Scientist: The target is outer membrane porin protein LC from Enterobacteriaceae, or possibly one domain of it.

Its sequence is: MSVDYNIEGFGFVGAYSKSDRTNEQAGDGYGDNAEVWSLAAKYDANNIYAAMMYGETRNMTVLANDHFANKTQNFEAVVQYQFDFGLRPSLGYVYSKGKDLYARDGHKGVDADRVNYIEVGTWYYFNKNMNVYTAYKFNLLDKDDAAITDAATDDQFAVGIVYQF

The starting minibinder, 64 residues long, is: ELNELPFPLRRAALNAIDDDGDDDPDGADIRVIKLFDSDDYSIYLLIVENKGKKTIIFHIVFHL

Predicted complex (target, then binder):
Amino acid sequence: MSVDYNIEGFGFVGAYSKSDRTNEQAGDGYGDNAEVWSLAAKYDANNIYAAMMYGETRNMTVLANDHFANKTQNFEAVVQYQFDFGLRPSLGYVYSKGKDLYARDGHKGVDADRVNYIEVGTWYYFNKNMNVYTAYKFNLLDKDDAAITDAATDDQFAVGIVYQF
Amino acid sequence: ELNELPFPLRRAALNAIDDDGDDDPDGADIRVIKLFDSDDYSIYLLIVENKGKKTIIFHIVFHL
Repeated sequence: MSVDYNIEGFGFVGAYSKSDRTNEQAGDGYGDNAEVWSLAAKYDANNIYAAMMYGETRNMTVLANDHFANKTQNFEAVVQYQFDFGLRPSLGYVYSKGKDLYARDGHKGVDADRVNYIEVGTWYYFNKNMNVYTAYKFNLLDKDDAAITDAATDDQFAVGIVYQF
Repeated sequence: ELNELPFPLRRAALNAIDDDGDDDPDGADIRVIKLFDSDDYSIYLLIVENKGKKTIIFHIVFHL
């Protein structure tokens, strides 16, 4: 389920999703009572694109006497500018925190970051059908958090070619 | 499904979808194919179809 509202280059979206399956029905391995919600806002005008999103996920499995909870808090932001000659620089940030990890009845879980990076890159548009891009990921994820969440801490560099028709 | 894309392929896909002024990614058909994977780099092919428009992305990411 989602609701959106748009006015003069600004856009706002709220979304919510919930699995109605019970733990007794959860033999499928995808979790029984998953909840996801997000709020997003954007500005797309005057050759500027800026957007941000905040959302939370909850993927909780409830067993008879055991209680295991996974919750994430997620934030993303991006700003891009489209030069008329085709260059489109981009600056982004992506953050995700895992909360109450490995929680059990009578024992609180731990919080640890899962994702934490800055993205700097640019697109270049040759025409309406083709562009290329390059980007660099500055990984800001703390090694202590990565050990808990089993996440990578390396920087990354990417290139790509895009065809649109 | 967009949340599981490798860096920065998600942004590239979103840019392609948003070029038409409609940013409903739930309506887009997205297929990702990992063509090559190693400790040093990975290569992906992404195919996005949205509102009759097709986008093909060839993507290489280097792990530093």

Where does it sit?

Colleague: On a site made mostly of strands. The binder's third strand pairs with the target's C-terminal strand, while its first helix and the preceding loop lie across the sheet. All structures and binding effects here come from computational predictions, not measurements. Each candidate is compared with the parent, the best design up to that point.

Scientist: In the binder, helix residue D20 has no steady contact, and strand residue V61 rests against target Q156 and A158. What does D20->N + V61->H do?

Colleague: The pair is expected to enhance affinity and becomes the parent. N20 hydrogen-bonds to target Q164, and H61 still touches target A158. Binder A12 also reaches target W123, and binder H63 bonds to target D154. The added hydrogen bonds may help, but this comparison cannot separate the substitutions.

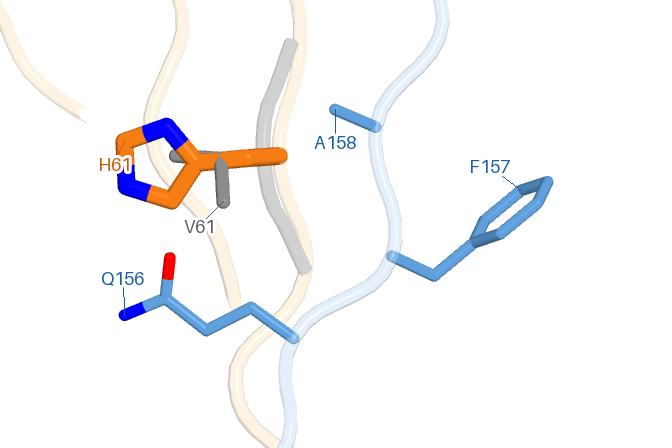
V61->H, with the old side chain gray, the new one orange, and target Q156, F157 and A158 blue. These views use one predicted model apiece and draw its polar contacts as dashes; only those that persist from model to model count as bonds in the text.

Scientist: Terminal L64 touches target Y136 and D155, with a backbone hydrogen bond to the latter. What about L64->V?

Colleague: Affinity is expected to stay about the same, so the parent stands. Valine keeps the backbone bond and trades target Y136 for Q156, apparently an even exchange.

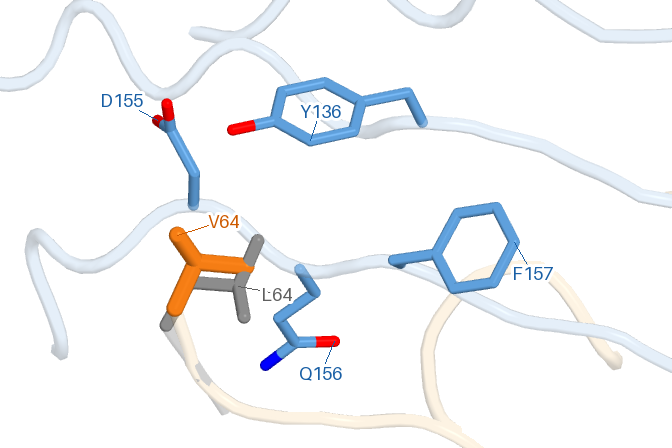
L64->V beside target Y136, D155 and Q156.

Scientist: Loop residue F7 nestles among target Y117, E119, A135, Y136, K137 and Q156. How does F7->H fare?

Colleague: No real change is predicted, and F7 stays. Histidine's contacts narrow to target Y117, which it both touches and hydrogen-bonds. That bond may offset the lost packing.

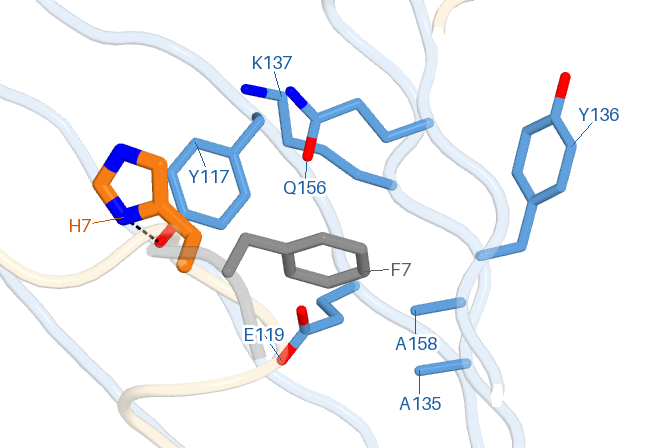
F7->H among target residues including Y117, E119 and Y136.

Scientist: On the strand, H61 touches target A158 and H63 bonds to target D154. And H61->N + H63->N?

Colleague: Expected affinity is similar, so neither is kept. N61 only grazes the target, but N63 bonds to target Q156 and binder H59 settles against target Y133, perhaps compensating.

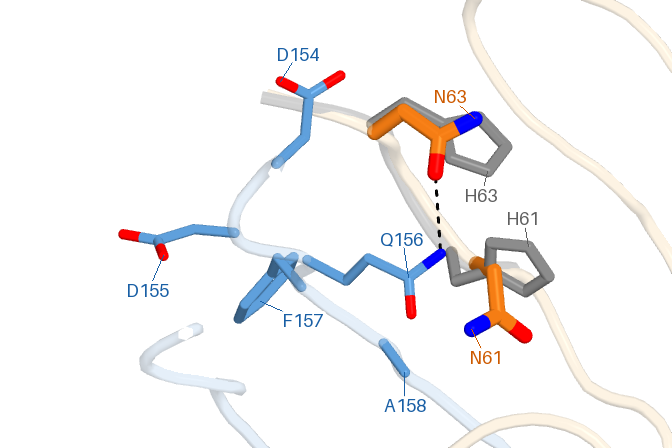
H61->N + H63->N along target D154 through A158.

Scientist: Strand residue K54 lies against target F165 and pairs with its backbone. What comes of K54->Y?

Colleague: It is expected to leave affinity much as it is, and K54 remains. Tyrosine makes the same contacts, suggesting that the backbone matters more here than the side chain.

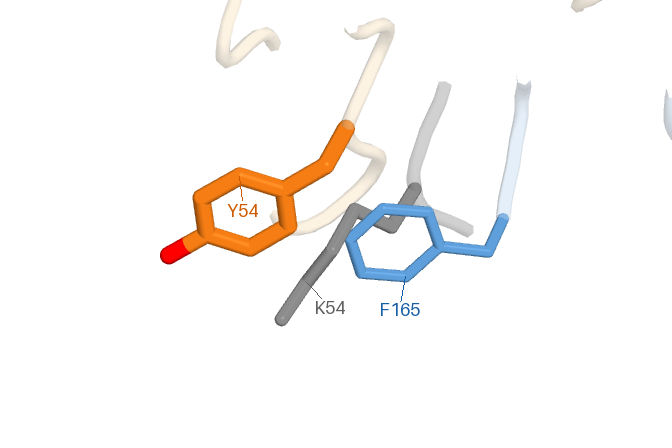
K54->Y next to target F165.

Scientist: P8, in the loop before the helix, rests on target Y133, A135 and A158. What about P8->A?

Colleague: This substitution is expected to enhance affinity and is carried forward. A8 still touches target Y133, and its backbone hydrogen-bonds to target E119, while binder F7 gains contact with target F157. Alanine has the backbone NH that proline lacks and is less constrained, which may let the loop seat better.

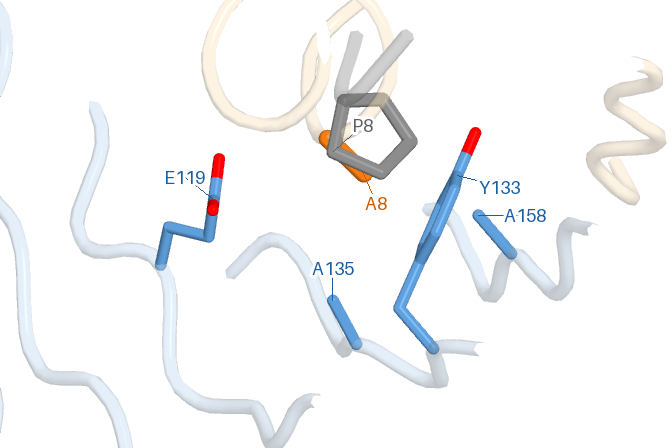
P8->A with target E119, Y133, A135 and A158.

Scientist: Helix residue A12 meets target W123 and Y133. What happens with A12->V?

Colleague: Valine is expected to reduce affinity, so A12 stays. It touches the same rings, but binder A8 loses its contacts with target E119 and Y133, and binder N15 swaps its bond from target Q80 to Y125. The extra bulk probably shifts the helix and loop.

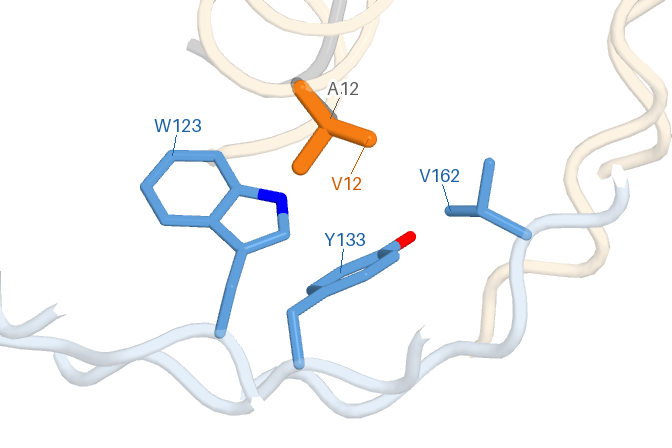
A12->V near target W123, Y133 and V162.

Scientist: In this parent, N20 only brushes target Q164. What does N20->G do?

Colleague: It is expected to reduce affinity, and N20 is retained. Glycine has no steady contact, and binder H61 loses touch with target Q156. Those small changes explain little; glycine's tendency to destabilize helices may contribute.

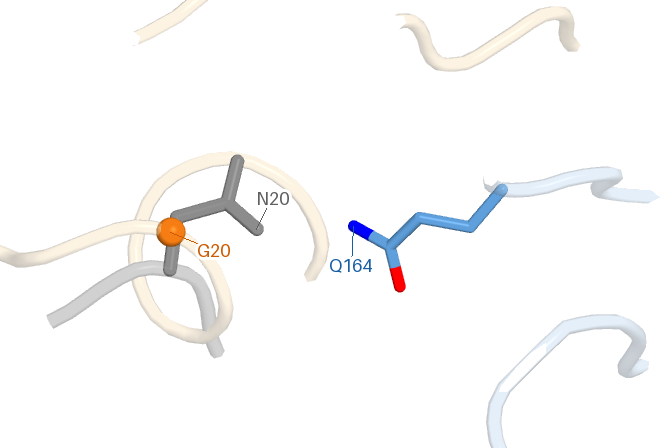
N20->G opposite target Q164.

Scientist: F7 now also reaches target F157 and A158, while strand residue F62 packs and pairs with target F157. How about F7->M + F62->M?

Colleague: Together they are expected to reduce affinity, and both are dropped. M7 keeps target Y117 and E119 but otherwise moves to G92 and V94. M62 retains only the backbone bond. Losing aromatic packing is a plausible cause, though either position could be responsible.

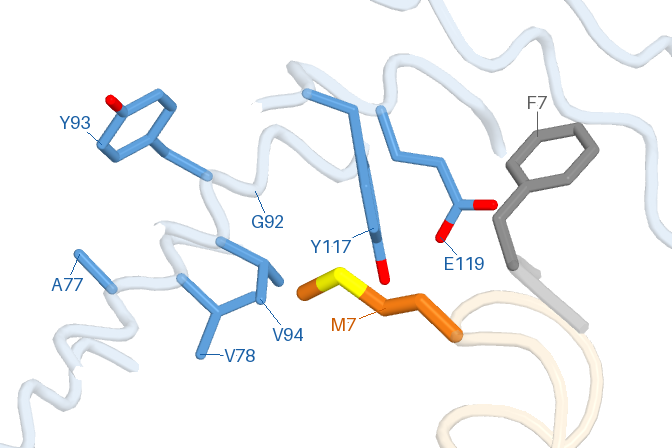
F7->M among target residues including G92, V94, Y117 and E119.

Scientist: Loop residue D23 forms a salt bridge with target K42, close to the like charge of target D4. And D23->W?

Colleague: Predicted affinity holds level, so D23 stays. Tryptophan hydrogen-bonds to target N6 and spreads over target G11 through V13 and A40 through K42. That new surface may merely repay the lost salt bridge.

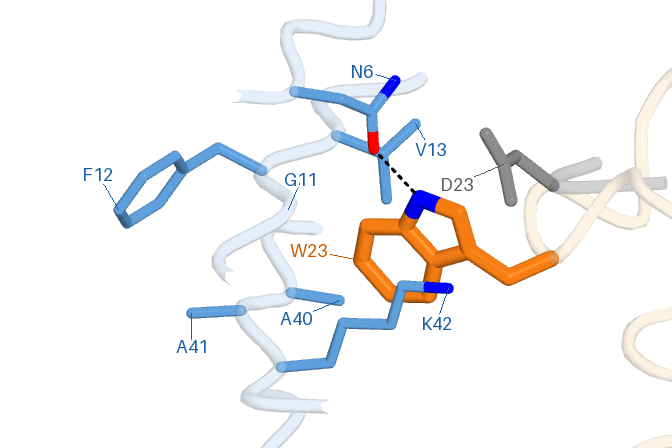
D23->W with target residues including N6, F12, V13 and K42.

Scientist: F58 pairs with the backbone of target I161. What follows from F58->R?

Colleague: Little difference in affinity is expected, and the parent is unchanged. Arginine preserves that bond, which presumably needs no particular side chain.

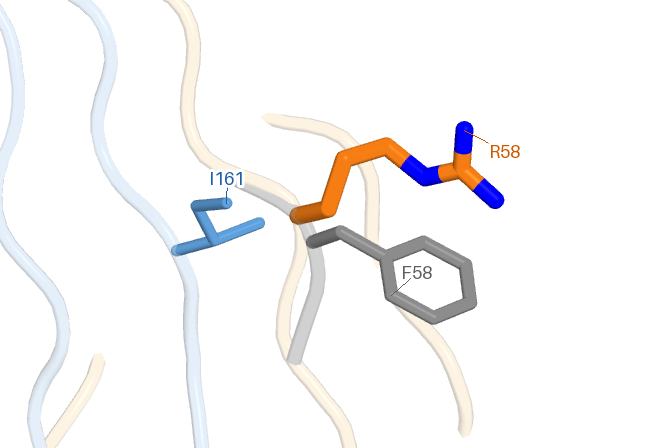
F58->R alongside target I161.

Scientist: Loop residue D39 makes no lasting contact, and H63 bonds to target D154. What about D39->P + H63->N?

Colleague: This candidate is expected to match the parent's affinity and is not adopted. P39 also makes no lasting contact, while N63 again bonds to target Q156, seemingly an adequate replacement.

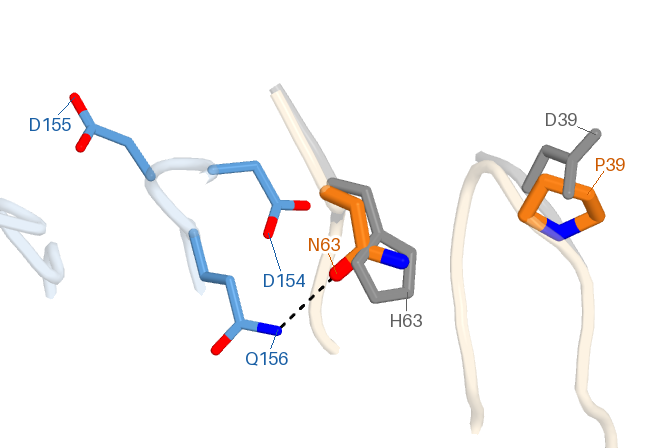
D39->P + H63->N, shown with target D154, D155 and Q156.

Scientist: Helix residue D18 has a salt bridge to target K42 but sits near target D44. How does D18->R fare?

Colleague: The charge reversal is expected to enhance affinity, giving a new parent. R18 lies against target Y49 and hydrogen-bonds to target Q80. Those contacts, plus relief from the acidic neighbour, probably outweigh the lost bridge and the nearby positive charge of target R88.

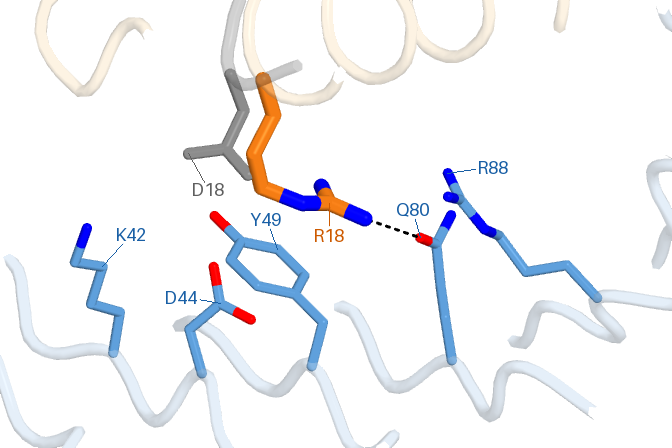
D18->R amid target K42, D44, Y49, Q80 and R88.

Scientist: A8 bonds through its backbone to target E119, and strand residue I57 touches target Y133 and V162. What does A8->H + I57->M give?

Colleague: The combination is expected to reduce affinity and is set aside. M57 keeps the same partners. H8 bonds to target E119 and presses against W123, Y133 and A135, while binder A12 loses target W123 and binder N15 changes partners. Histidine may crowd the helix, but its effect is not isolated.

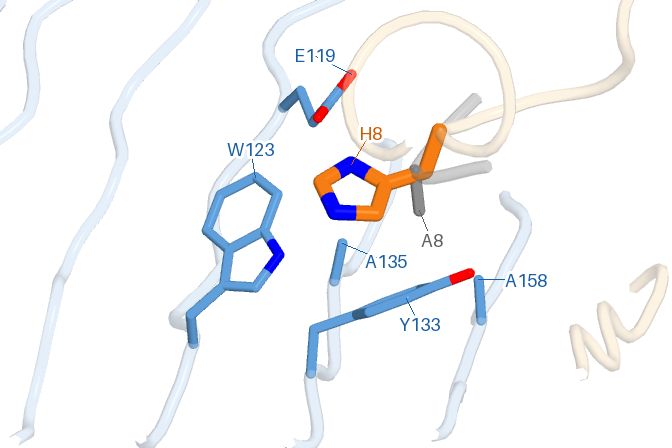
A8->H with target E119, W123, Y133 and A135.

Scientist: R18 contacts target Y49 and Q80, near target R88. What happens with R18->L?

Colleague: Leucine is expected to reduce affinity sharply, so R18 stays. It still touches target Y49 but cannot hydrogen-bond to target Q80. Packing alone seems insufficient in this polar, charged patch.

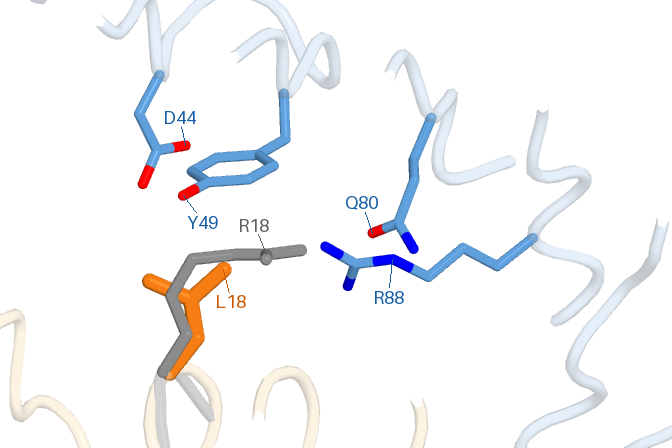
R18->L near target D44, Y49, Q80 and R88.

Scientist: Strand residue H59 hydrogen-bonds to target Y133. And H59->K?

Colleague: Reduced affinity is expected, and H59 is kept. Lysine touches target A158 instead, while binder F7 loses target Y117 and binder A8 shifts its backbone bond from target E119 to Y133. Histidine's bond may help organize the neighbouring interface.

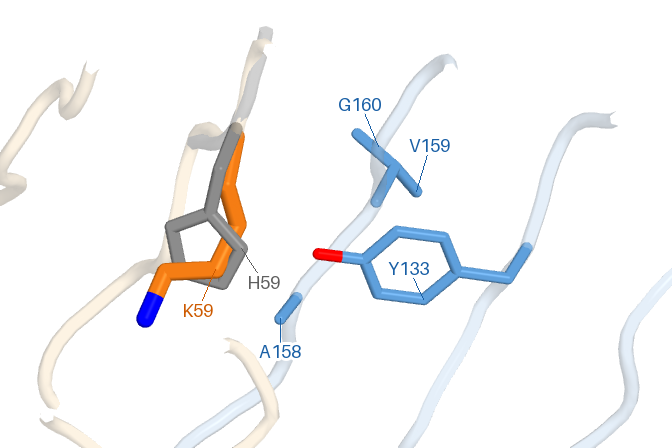
H59->K beside target Y133, A158, V159 and G160.

Scientist: F58 now packs against target I161 as well as pairing with it, and I60 pairs with target V159. What about F58->N + I60->N?

Colleague: Affinity is expected to be essentially unchanged, so the parent stands. Both backbone pairings survive. N58 loses the packing, while N60 adds contact and another hydrogen bond with target V159. The backbone likely does most of the work at both positions.

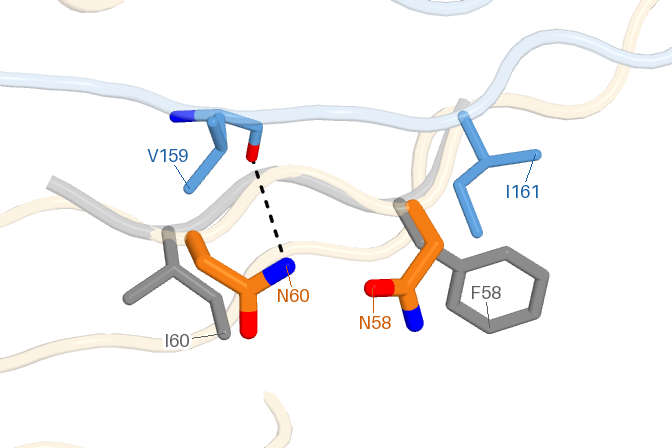
F58->N + I60->N across from target V159 and I161.

Scientist: A12 still sits against target W123 and Y133. What does A12->Y do?

Colleague: It is expected to reduce affinity and is not kept. Tyrosine touches both rings and bonds to target E119, but binder F7 loses target E119, A135 and Y136. As with valine, a larger residue seems to displace the loop.

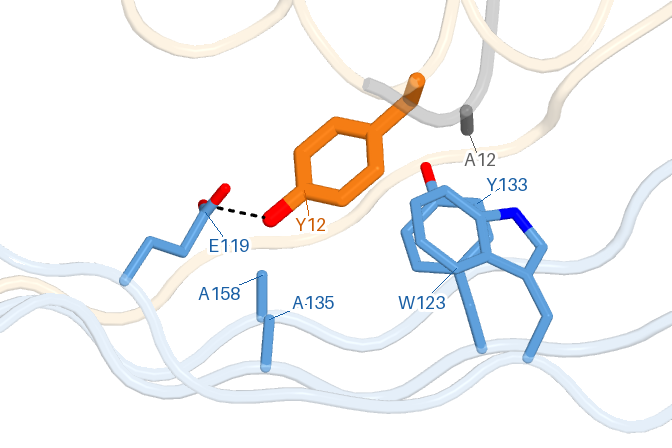
A12->Y among target E119, W123, Y133 and A135.

Scientist: Which design comes out best overall?

Colleague: The one carrying P8->A + D18->R + D20->N + V61->H, which together are expected to enhance affinity greatly over the start. Its interface is predicted with confidence.

Its sequence is: ELNELPFALRRAALNAIRDNGDDDPDGADIRVIKLFDSDDYSIYLLIVENKGKKTIIFHIHFHL

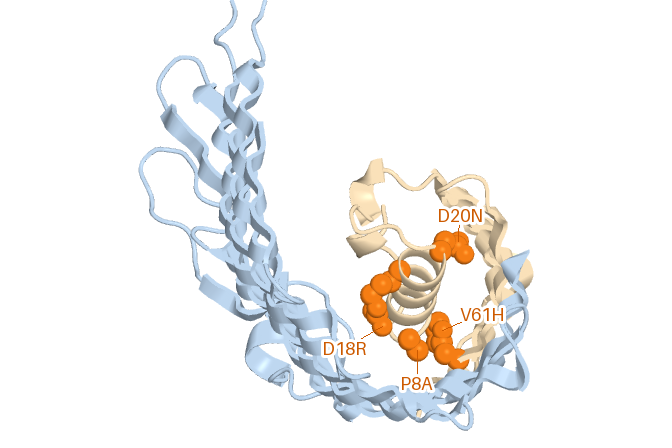
The whole final complex, with the target pale blue, the binder pale orange, and side chains that differ from the start as orange spheres.

Scientist: So what does this target want from a binder?

Colleague: The predictions favor backbone pairing from binder positions 54 through 64 along target F165 back to D155. Binder positions 54, 58, 60 and 64 tolerate the side chains tried, whereas 59 favors a histidine that bonds to target Y133.

In the binder's loop and helix, they favor a ring at 7, either phenylalanine or histidine, and small alanines at 8 and 12, near target E119, W123 and Y133. Further along, they favor polar partners: arginine at 18 for target Y49 and Q80, and asparagine at 20 for target Q164. Salt bridges from binder R10 and R11 to target E76, and from binder D19 to target R88, also appear, though no candidate tests them.

The predictions argue against bulk at binder position 12, glycine at 20, lysine at 59 and especially leucine at 18, as well as the pairs F7->M + F62->M and A8->H + I57->M. Extra contacts alone do not guarantee higher predicted affinity, particularly when they disturb the loop and helix.